Sequence edits to a minibinder against a Streptomyces SMI1/KNR4 family protein

The binder covered a largely hydrophobic surface on an SMI1/KNR4 family protein from Streptomyces, formed by helices, strands and their neighbouring loops. The starting design was an 86-residue minibinder. All structures were computed, and every effect on binding was judged from a model's assessment of the interface, not from measurement.

Target sequence (possibly a single domain of the protein): MTLRRSGPSCPVASAAFLSADETTAWFRAWTGNGDLNGDGFRVFGQDGTGGYAAFWLIRRGRALVEQPVVFLGSEGETGVVACNLAGFLWLLADGFGPWEAATSYEPDRVPRANRELTAIAEDFAPHLRASATAVTEQATREFPDFGDTIMELCR

Starting binder sequence: MRKLTAREGALELLRLFIRFVESGEDEYDEEIAEELDELYDAFDDSSADDPGSAYASVSDDDFYFYYPGDDYYSPNYFYLPIRYRR

The predicted pose of the binder on its target:
């Protein structure tokens, strides 16, 4: 996938994703590797720890809704948190953010399903309801090499 | 668009994000960009003024969407970086 760039006169807030230049700068900083570009990722979110959630464009030629969602944390928390957008929405509906999913955070706590986020997930993918744990376990099972792949790029 | 609380605005932002991703493209979409501008104006004009709920979430304990322009930080917050800056 090739990133599209707005012209100099276009407002900065044009889309849901970081720009190509911002993604590349971030990925170079995160990996410590100035030879890389960020073209394999579409960063769409940030959590309160400063980590980034992104689509990982590993499924060449597939639509964004079918790409896995990954988290790359500011302290190195790294993981595939959902196999696709539907999984990510159900993760959120079950009260997990991407950081909690990437760290394999295990709850001792009371389940915290979110009614309004559940409604959004049901509107998008009503037949794919899953617990946060089920979402993250499937993602890890399907993409077990993400962490090693990223670490091989670090300098 | 009517005035929205921070919570309502963030849920609408997530719905708009989903529509953008469903378009199947990472290209600019003019209709979505116009809706985002309208949403931003509605959210920015909200009368809600609770710093603890300025980041859109239906549960303060589990997960929040963070709306840029607010100076709030928590590991349980998640936000979409869709906004106009400067």
């Amino acid at each position: 996938m090739t990133l599209r760039r707005s012209g100099p006169s276009c407002p900065v807030a044009s889309a849901a994703f970081l720009s190509a230049d911002e993604t590349t700068a971030w990925f170079r900083a995160w990996t410590g590797n100035g030879d890389l570009n960020g073209d394999g990722f579409r960063v769409f979110g940030q959590d309160g720890t400063g980590g980034y959630a992104a689509f990982w464009l590993i499924r060449r030629g597939r639509a964004l809704v079918e790409q896995p969602v990954v988290f790359l944390g500011s302290e190195g928390e790294t993981g595939v948190v959902a196999c696709n957008l539907a999984g990510f929405l159900w993760l959120l509906a079950d009260g997990f953010g991407p950081w909690e999913a990437a760290t394999s955070y295990e709850p001792d706590r009371v389940p915290r399903a979110n009614r309004e986020l559940t409604a959004i997930a049901e509107d998008f993918a009503p037949h794919l309801r899953a617990s946060a744990t089920a979402v993250t376990e499937q993602a890890t099972r399907e993409f077990p090499d993400f962490g090693d792949t990223i670490m091989e790029l670090c300098r | 668009m009517r005035k929205l609380t921070a919570r309502e605005g963030a849920l609408e932002l997530l719905r708009l994000f989903i529509r953008f991703v469903e378009s199947g493209e990472d290209e600019y979409d003019e209709e979505i960009a116009e809706e985002l501008d309208e949403l931003y104006d509605a959210f920015d004009d909200s009368s809600a003024d609770d710093p603890g709920s300025a980041y859109a979430s239906v549960s303060d304990d589990d997960f929040y969407f963070y709306y840029p322009g607010d100076d709030y930080y928590s590991p349980n917050y998640f936000y979409l970086p869709i906004r106009y800056r400067r």

The binder's first helix laid Leu11, Leu14, Phe17, Ile18, Phe20 and Val21 against the target, covering a stretch from target Ala16 and Phe17, past Phe55 and Leu89, to Ile120 and Phe124. Its third strand ran beside target Phe44 to Gln46, with binder Phe78 settled among target residues including Phe44, Ala53, Phe88 and Pro98. Salt bridges joined binder Arg7 to target Glu116 and binder Asp26 to target Arg42. Each variant was made from the best design so far and compared with it, and all edits refer to binder positions.

Variant 1. R7L left predicted binding about the same. Arg7, in the first helix, had formed a salt bridge with target Glu116, whereas the uncharged leucine simply rested against that residue. The pose shifted, binder Asp26 lost its salt bridge to target Arg42, and binder Tyr28 gained contact with target Ala15 and a hydrogen bond to the Ala16 backbone. Either the salt bridges contributed little or the new contacts offset their loss. The starting design was retained.

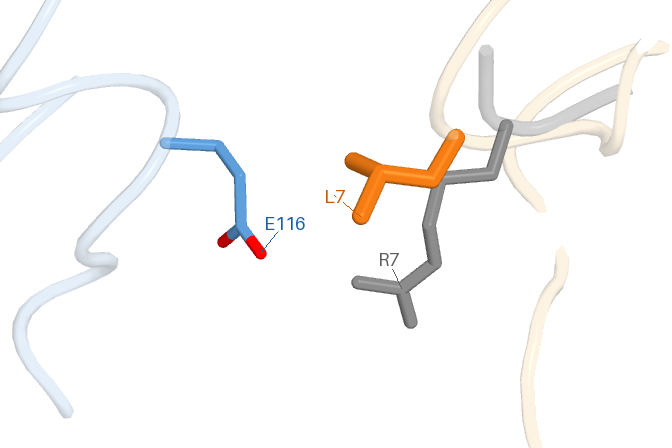
R7L beside target Glu116, with the old side chain in gray, the new one in orange and target residues in blue. Dashes in these pictures mark polar contacts in a single prediction; the description keeps to bonds found in a majority of the models.

Variant 2. A54P and V58I together gave stronger predicted binding. Loop residue Ala54 had made no consistent target contact, but Pro54 lay against target Leu117. Position 58, in the first strand, had no stable contact as either valine or isoleucine. In the shifted pose, binder Tyr67 hydrogen-bonded to the backbone of target Leu92 and Gly95 and binder Glu22 reached target Val65, while binder Pro81 left target Phe44. Proline may have stiffened the loop while offering a nonpolar ring to the leucine, although neither edit was tested alone. Both were carried forward in the new best design so far.

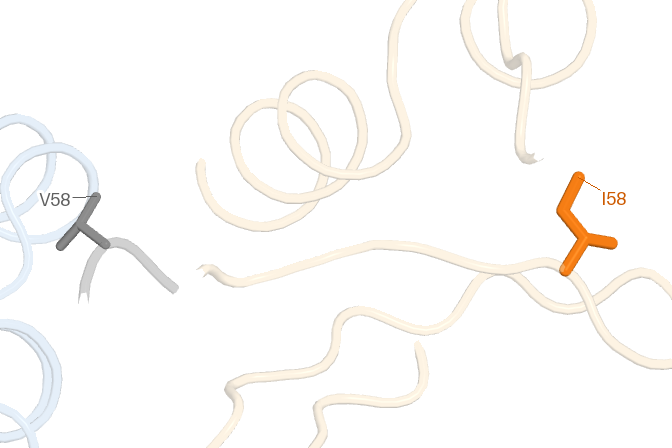
V58I, with the old binder laid onto the new pose and no target residue near enough to be drawn.

Variant 3. With Y73W and L80R, predicted binding was weaker. Tryptophan brought loop position 73, previously without a lasting contact, against target Gly45 and Gln46. In the third strand, Leu80 had rested on target Phe44, but arginine only grazed target Ala29 and Gly32, and the binder adopted a different pose. Replacing a nonpolar partner of Phe44 with a charged residue was a plausible cause, though the bulky tryptophan could also have displaced the strand. Neither edit was kept.

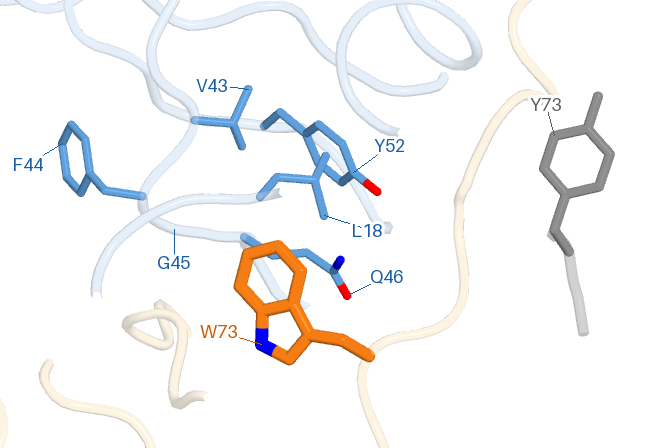
Y73W near target Phe44, Gly45, Gln46 and Tyr52, with the old binder laid onto the new pose.

Variant 4. Y28W weakened predicted binding. In the best design so far, loop residue Tyr28 touched target Ser14 and shared a backbone-to-backbone hydrogen bond with it. Tryptophan still bonded to the Ser14 backbone and spread onto target Ala15 and Ala16. However, the pose shifted: binder Pro81 gained target Phe44 and Gly45, but binder Tyr67 lost its hold on target Leu92 and binder Glu22 left target Val65. The larger ring appeared to add local contact at the expense of the fit elsewhere, and it was discarded.

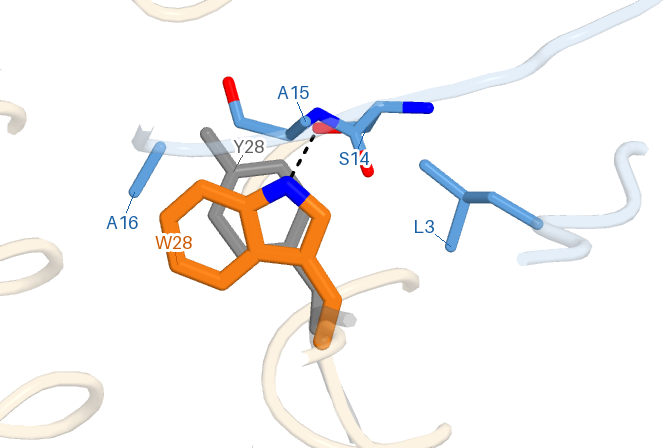
Y28W beside target Ser14, Ala15 and Ala16.

Variant 5. L14N combined with I18V made predicted binding much weaker. Both positions lay in the first helix. Leu14 had nestled against target Leu89 and Ile120, whereas asparagine only brushed target Leu117 and Ile120. Val18 kept the contacts that Ile18 had made with target Leu89 and Phe124. As the pose shifted, binder Leu11 lost target Ile120 and binder Tyr67 lost target Gly95. A polar amide is poorly suited to such an oily patch, which made L14N the likelier cause, but the shorter valine may have contributed. The pair was dropped.

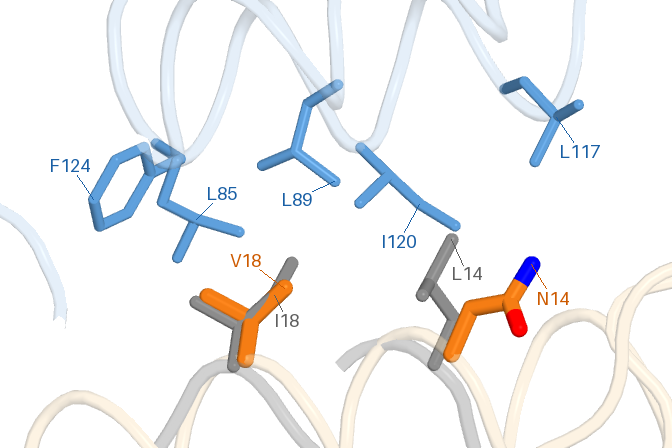
L14N and I18V facing target Leu85, Leu89, Leu117, Ile120 and Phe124.

Variant 6. Predicted binding was far weaker after V21S and D70E. The variant could not be placed on the target with confidence, so its contacts were unknown. Val21, in the first helix, had sat among target Phe55, Leu64, Val65 and Leu85, and loop residue Asp70 had formed a salt bridge with target Arg109. Glutamate preserved that charge, while serine put a small polar group where a nonpolar one had filled a hydrophobic pocket. This pointed to V21S without isolating it, and neither edit was retained.

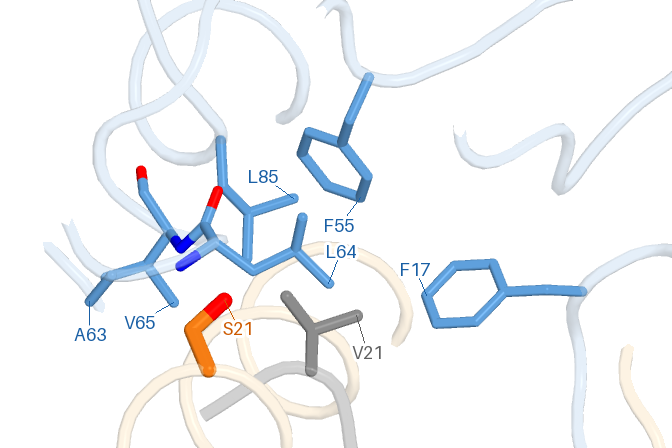
V21S among target Phe55, Leu64, Val65 and Leu85, with the variant laid onto the earlier design's pose.

Variant 7. E30I with Y79M produced much weaker predicted binding, and no reliable pose emerged. Glu30, in the second helix, had made only marginal contact with target Leu3. Tyr79, in the third strand, had lain against target Gln46 and hydrogen-bonded to it through both backbone and side chain. Methionine lacks the ring and hydroxyl that probably supported this pairing, although removing the charge at position 30 could also have disturbed the binder. Both edits were set aside.

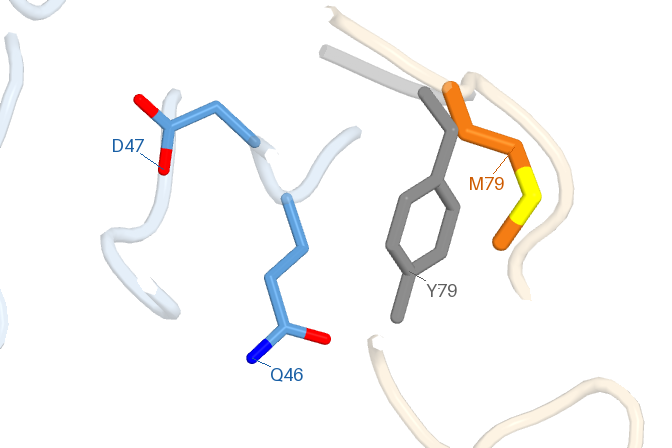
Y79M beside target Gln46 and Asp47.

Variant 8. For Y73R and P75E, predicted binding was weaker. Loop position 73 held no regular target contact before or after the edit. Nearby Pro75 had just reached target Gly48, and glutamate instead lay against target Thr49 and Trp99. In the shifted pose, binder Pro68 gained a backbone hydrogen bond to target Asn114 and binder Pro81 met target Phe44 and Gly45. Binder Tyr67, however, lost its bonds to target Leu92 and Gly95, and binder Glu22 left target Val65. Removing the proline may have loosened the loop, but the edits were not separated, and neither was kept.

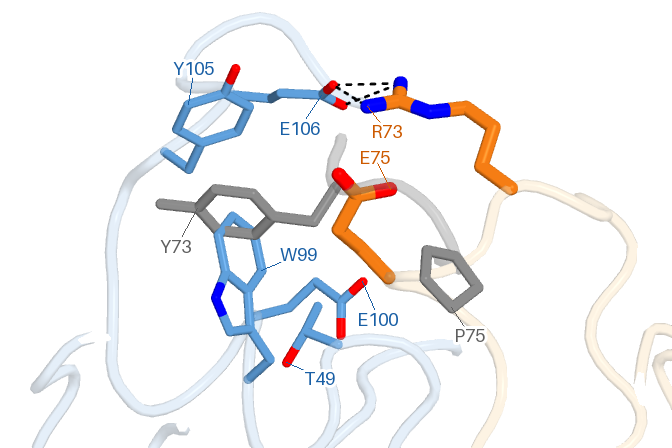
Y73R and P75E near target Thr49, Trp99, Glu100 and Tyr105, with the old binder laid onto the new pose.

Variant 9. Y79L on its own led to weaker predicted binding. Leucine kept the backbone pairing and side-chain contact with target Gln46, but could not make tyrosine's additional hydrogen bond. The pose shifted, with binder Tyr67 losing contacts at target Leu92 and Gly95 and binder Glu22 losing target Val65. Consistent with variant 7, this suggested that Gln46 was better matched by an aromatic side chain with a polar tip than by a purely nonpolar one. Tyr79 stayed.

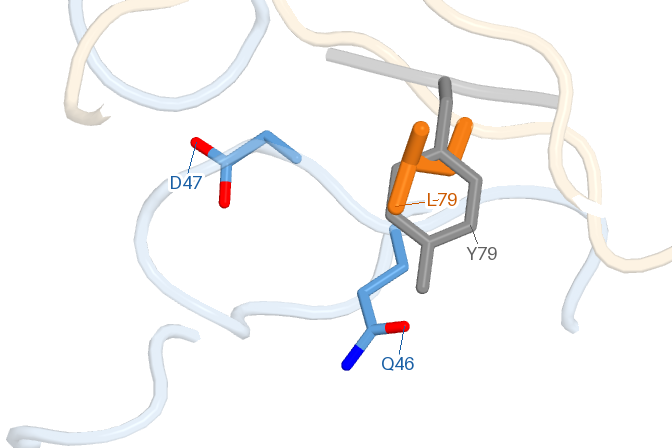
Y79L beside target Gln46 and Asp47.

Variant 10. R15E made predicted binding far weaker and left the pose uncertain. Arg15, in the first helix, had leaned on target Ile120 without forming a salt bridge, so the contacts alone did not explain so large an effect. Glutamate offers a shorter nonpolar stem to the isoleucine, and it added negative charge to an already acidic binder facing a target helix that carried Glu116. Either feature could have been unfavourable. The edit was not adopted.

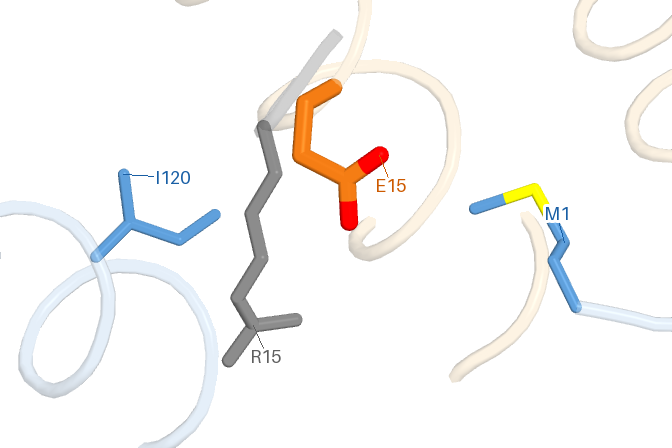
R15E near target Met1 and Ile120.

Variant 11. F17W resulted in weaker predicted binding. Binder Phe17, in the first helix, had touched target Ala16 and Phe44. Tryptophan kept Phe44, gave up Ala16 and reached target Phe55 and Leu85, while binder Val21 lost contact with target Val65. The indole probably crowded the pocket that Val21 also used, so extra hydrophobic bulk brought no benefit. Phenylalanine was retained.

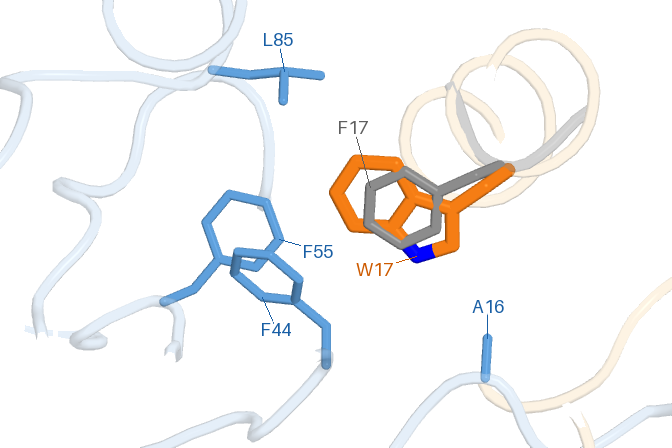
F17W among target Ala16, Phe44, Phe55 and Leu85.

Variant 12. R83E also weakened predicted binding. Arg83, in the binder's final loop, had formed a salt bridge with target Glu22, and the glutamate found no stable partner. The pose shifted, bringing binder Phe17 to target Phe55 and binder Tyr28 to target Val12. It also broke the bonds from binder Tyr67 to target Leu92 and Gly95 and separated binder Glu22 from target Val65. The charge reversal presumably turned an attraction into a repulsion, and it was not carried forward.

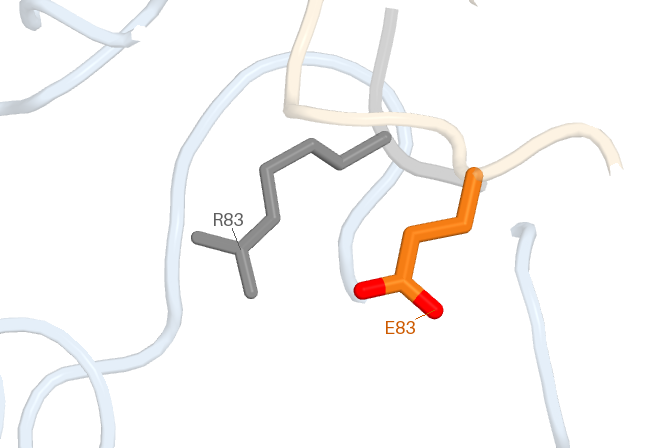
R83E, with the old binder laid onto the new pose and no target residue within drawing range.

Variant 13. Y28K gave weaker predicted binding. Lysine lost both the backbone hydrogen bond and the side-chain contact that Tyr28 had made with target Ser14, and the only gain was binder Pro81 touching target Gly45. Taken with variant 4, this suggested that tyrosine fitted the target loop better than either a larger ring or a flexible charged chain. Tyr28 remained in place.

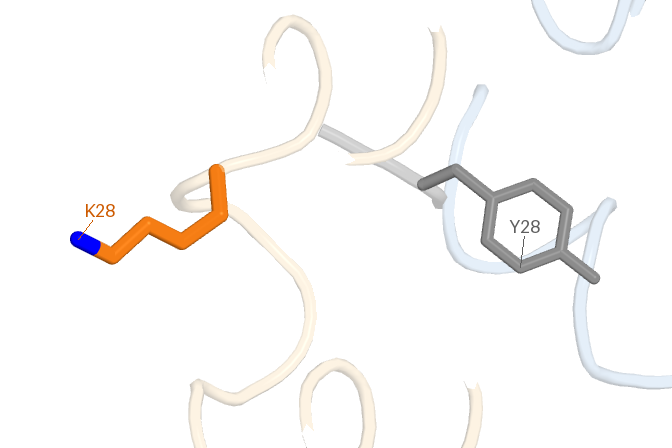
Y28K, with the old binder laid onto the new pose and no target residue close enough to appear.

Variant 14. When D26N accompanied Y28K, predicted binding was again weaker than that of the best design so far. Loop residue Asp26 had skimmed target Ser14 and Ala15, but neither Asn26 nor Lys28 held a consistent contact. The pose shifted and binder Glu25 formed a salt bridge with target Arg42, which evidently did not make up for the lost contacts. Because Y28K alone had been unfavourable, no separate effect could be assigned to D26N. Both were discarded.

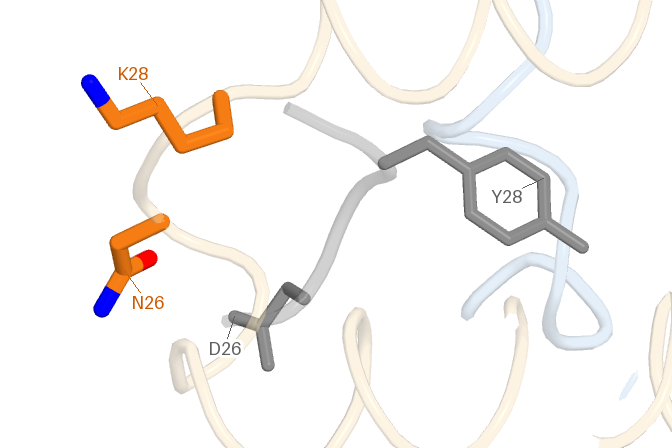
D26N and Y28K, with the old binder laid onto the new pose and no target residue near enough to show.

Variant 15. L80I strengthened predicted binding. Isoleucine rested on target Phe44, as leucine had. The gains appeared elsewhere: binder Asp70 touched and hydrogen-bonded to target Tyr105, and binder Tyr77 settled against target Gly48. Beta-branched residues favour strand conformations, so isoleucine may have steadied the third strand while preserving the nonpolar contact that arginine had lost in variant 3. This variant became the best design so far.

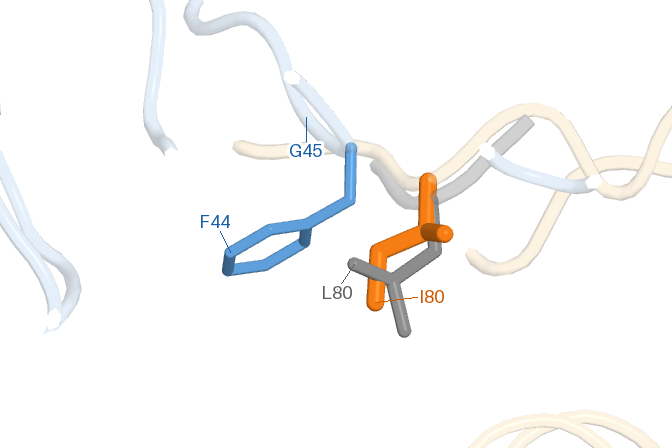
L80I beside target Phe44 and Gly45.

Variant 16. F20H made little difference to predicted binding. Phe20, in the first helix, had covered target Ala15, Ala16 and Phe17, whereas histidine touched only Phe17. Binder Arg83 gained a backbone hydrogen bond to target Ser14. A smaller, more polar ring seemed to be tolerated here, perhaps because the contact with target Phe17 survived. The best design so far was unchanged.

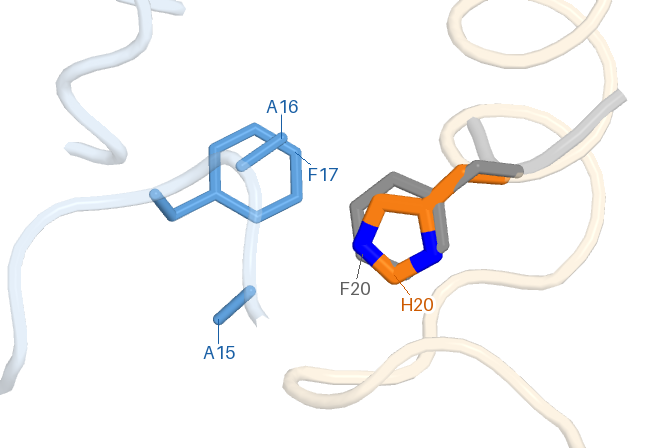
F20H beside target Ala15, Ala16 and Phe17.

Variant 17. With F20H and D70L together, predicted binding was essentially unchanged. His20 again touched only target Phe17. Leu70 gave up the aspartate's hydrogen bond to target Tyr105 but spread across target Gly95, Phe96, Glu100, Tyr105, Pro107 and Pro111. Binder Asp71 took over the bond to Tyr105 and came close to the like-charged target Asp108. Since F20H alone had been neutral, D70L appeared to add little, possibly because this repulsion offset the broader contact. Neither edit was kept.

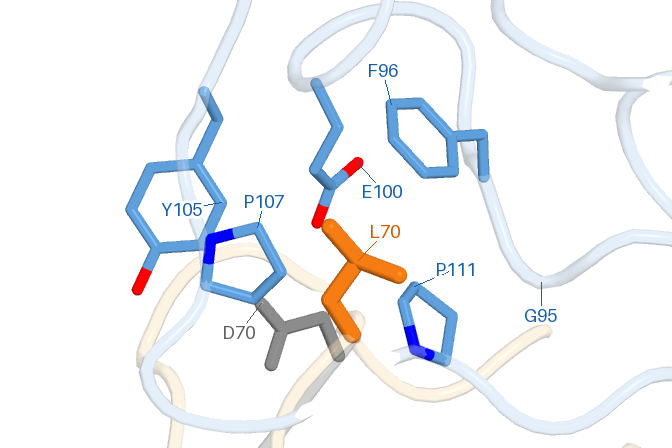
D70L among target Gly95, Phe96, Glu100, Tyr105, Pro107 and Pro111.

The best design overall was variant 15, which carried A54P, V58I and L80I. Its predicted binding was much stronger than that of the starting design, and its interface was modelled with confidence.

Final binder sequence: MRKLTAREGALELLRLFIRFVESGEDEYDEEIAEELDELYDAFDDSSADDPGSPYASISDDDFYFYYPGDDYYSPNYFYIPIRYRR

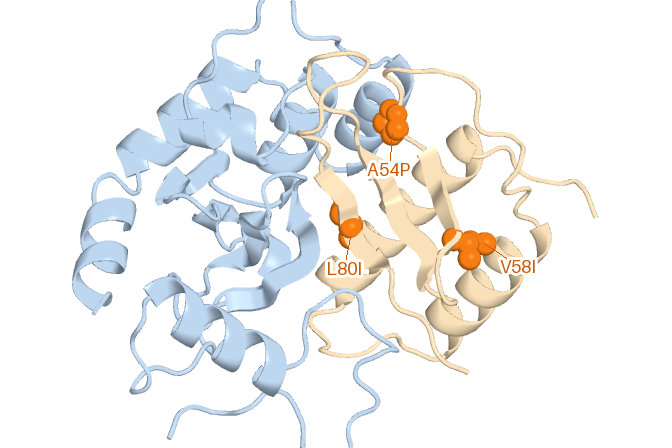
The whole final complex, with the target in pale blue, the binder in pale orange and the side chains that differ from the start as orange spheres.

For this target, the predictions favoured a first helix with closely fitted nonpolar side chains: Leu11, Leu14 and Ile18 over target Leu89, Ile120 and Phe124, Val21 in the pocket of target Phe55, Leu64, Val65 and Leu85, and phenylalanine at position 17 against target Phe44. In the third strand they favoured Tyr79 bonded to target Gln46 and isoleucine at position 80 on target Phe44, alongside the extensively contacted Phe78, which was never varied. Pro54, introduced with Ile58, supplied a contact with target Leu117. Tyr28 suited the target loop at Ser14, and Tyr67 bonded to the backbone around target Leu92 and Gly95. Tyr67 was not edited, but several variants with weaker predicted binding lost its contacts.

The predictions argued against glutamate in place of Arg15 or Arg83, tryptophan at positions 17 or 28, lysine at 28 and loss of tyrosine at 79. Polar or charged residues at 14, 21 and 80 also looked unfavourable, although each was tested only alongside another edit. Positions 7, 20 and 70 tolerated leucine, histidine and leucine respectively, and a broader set of contacts at one position did not by itself bring stronger predicted binding.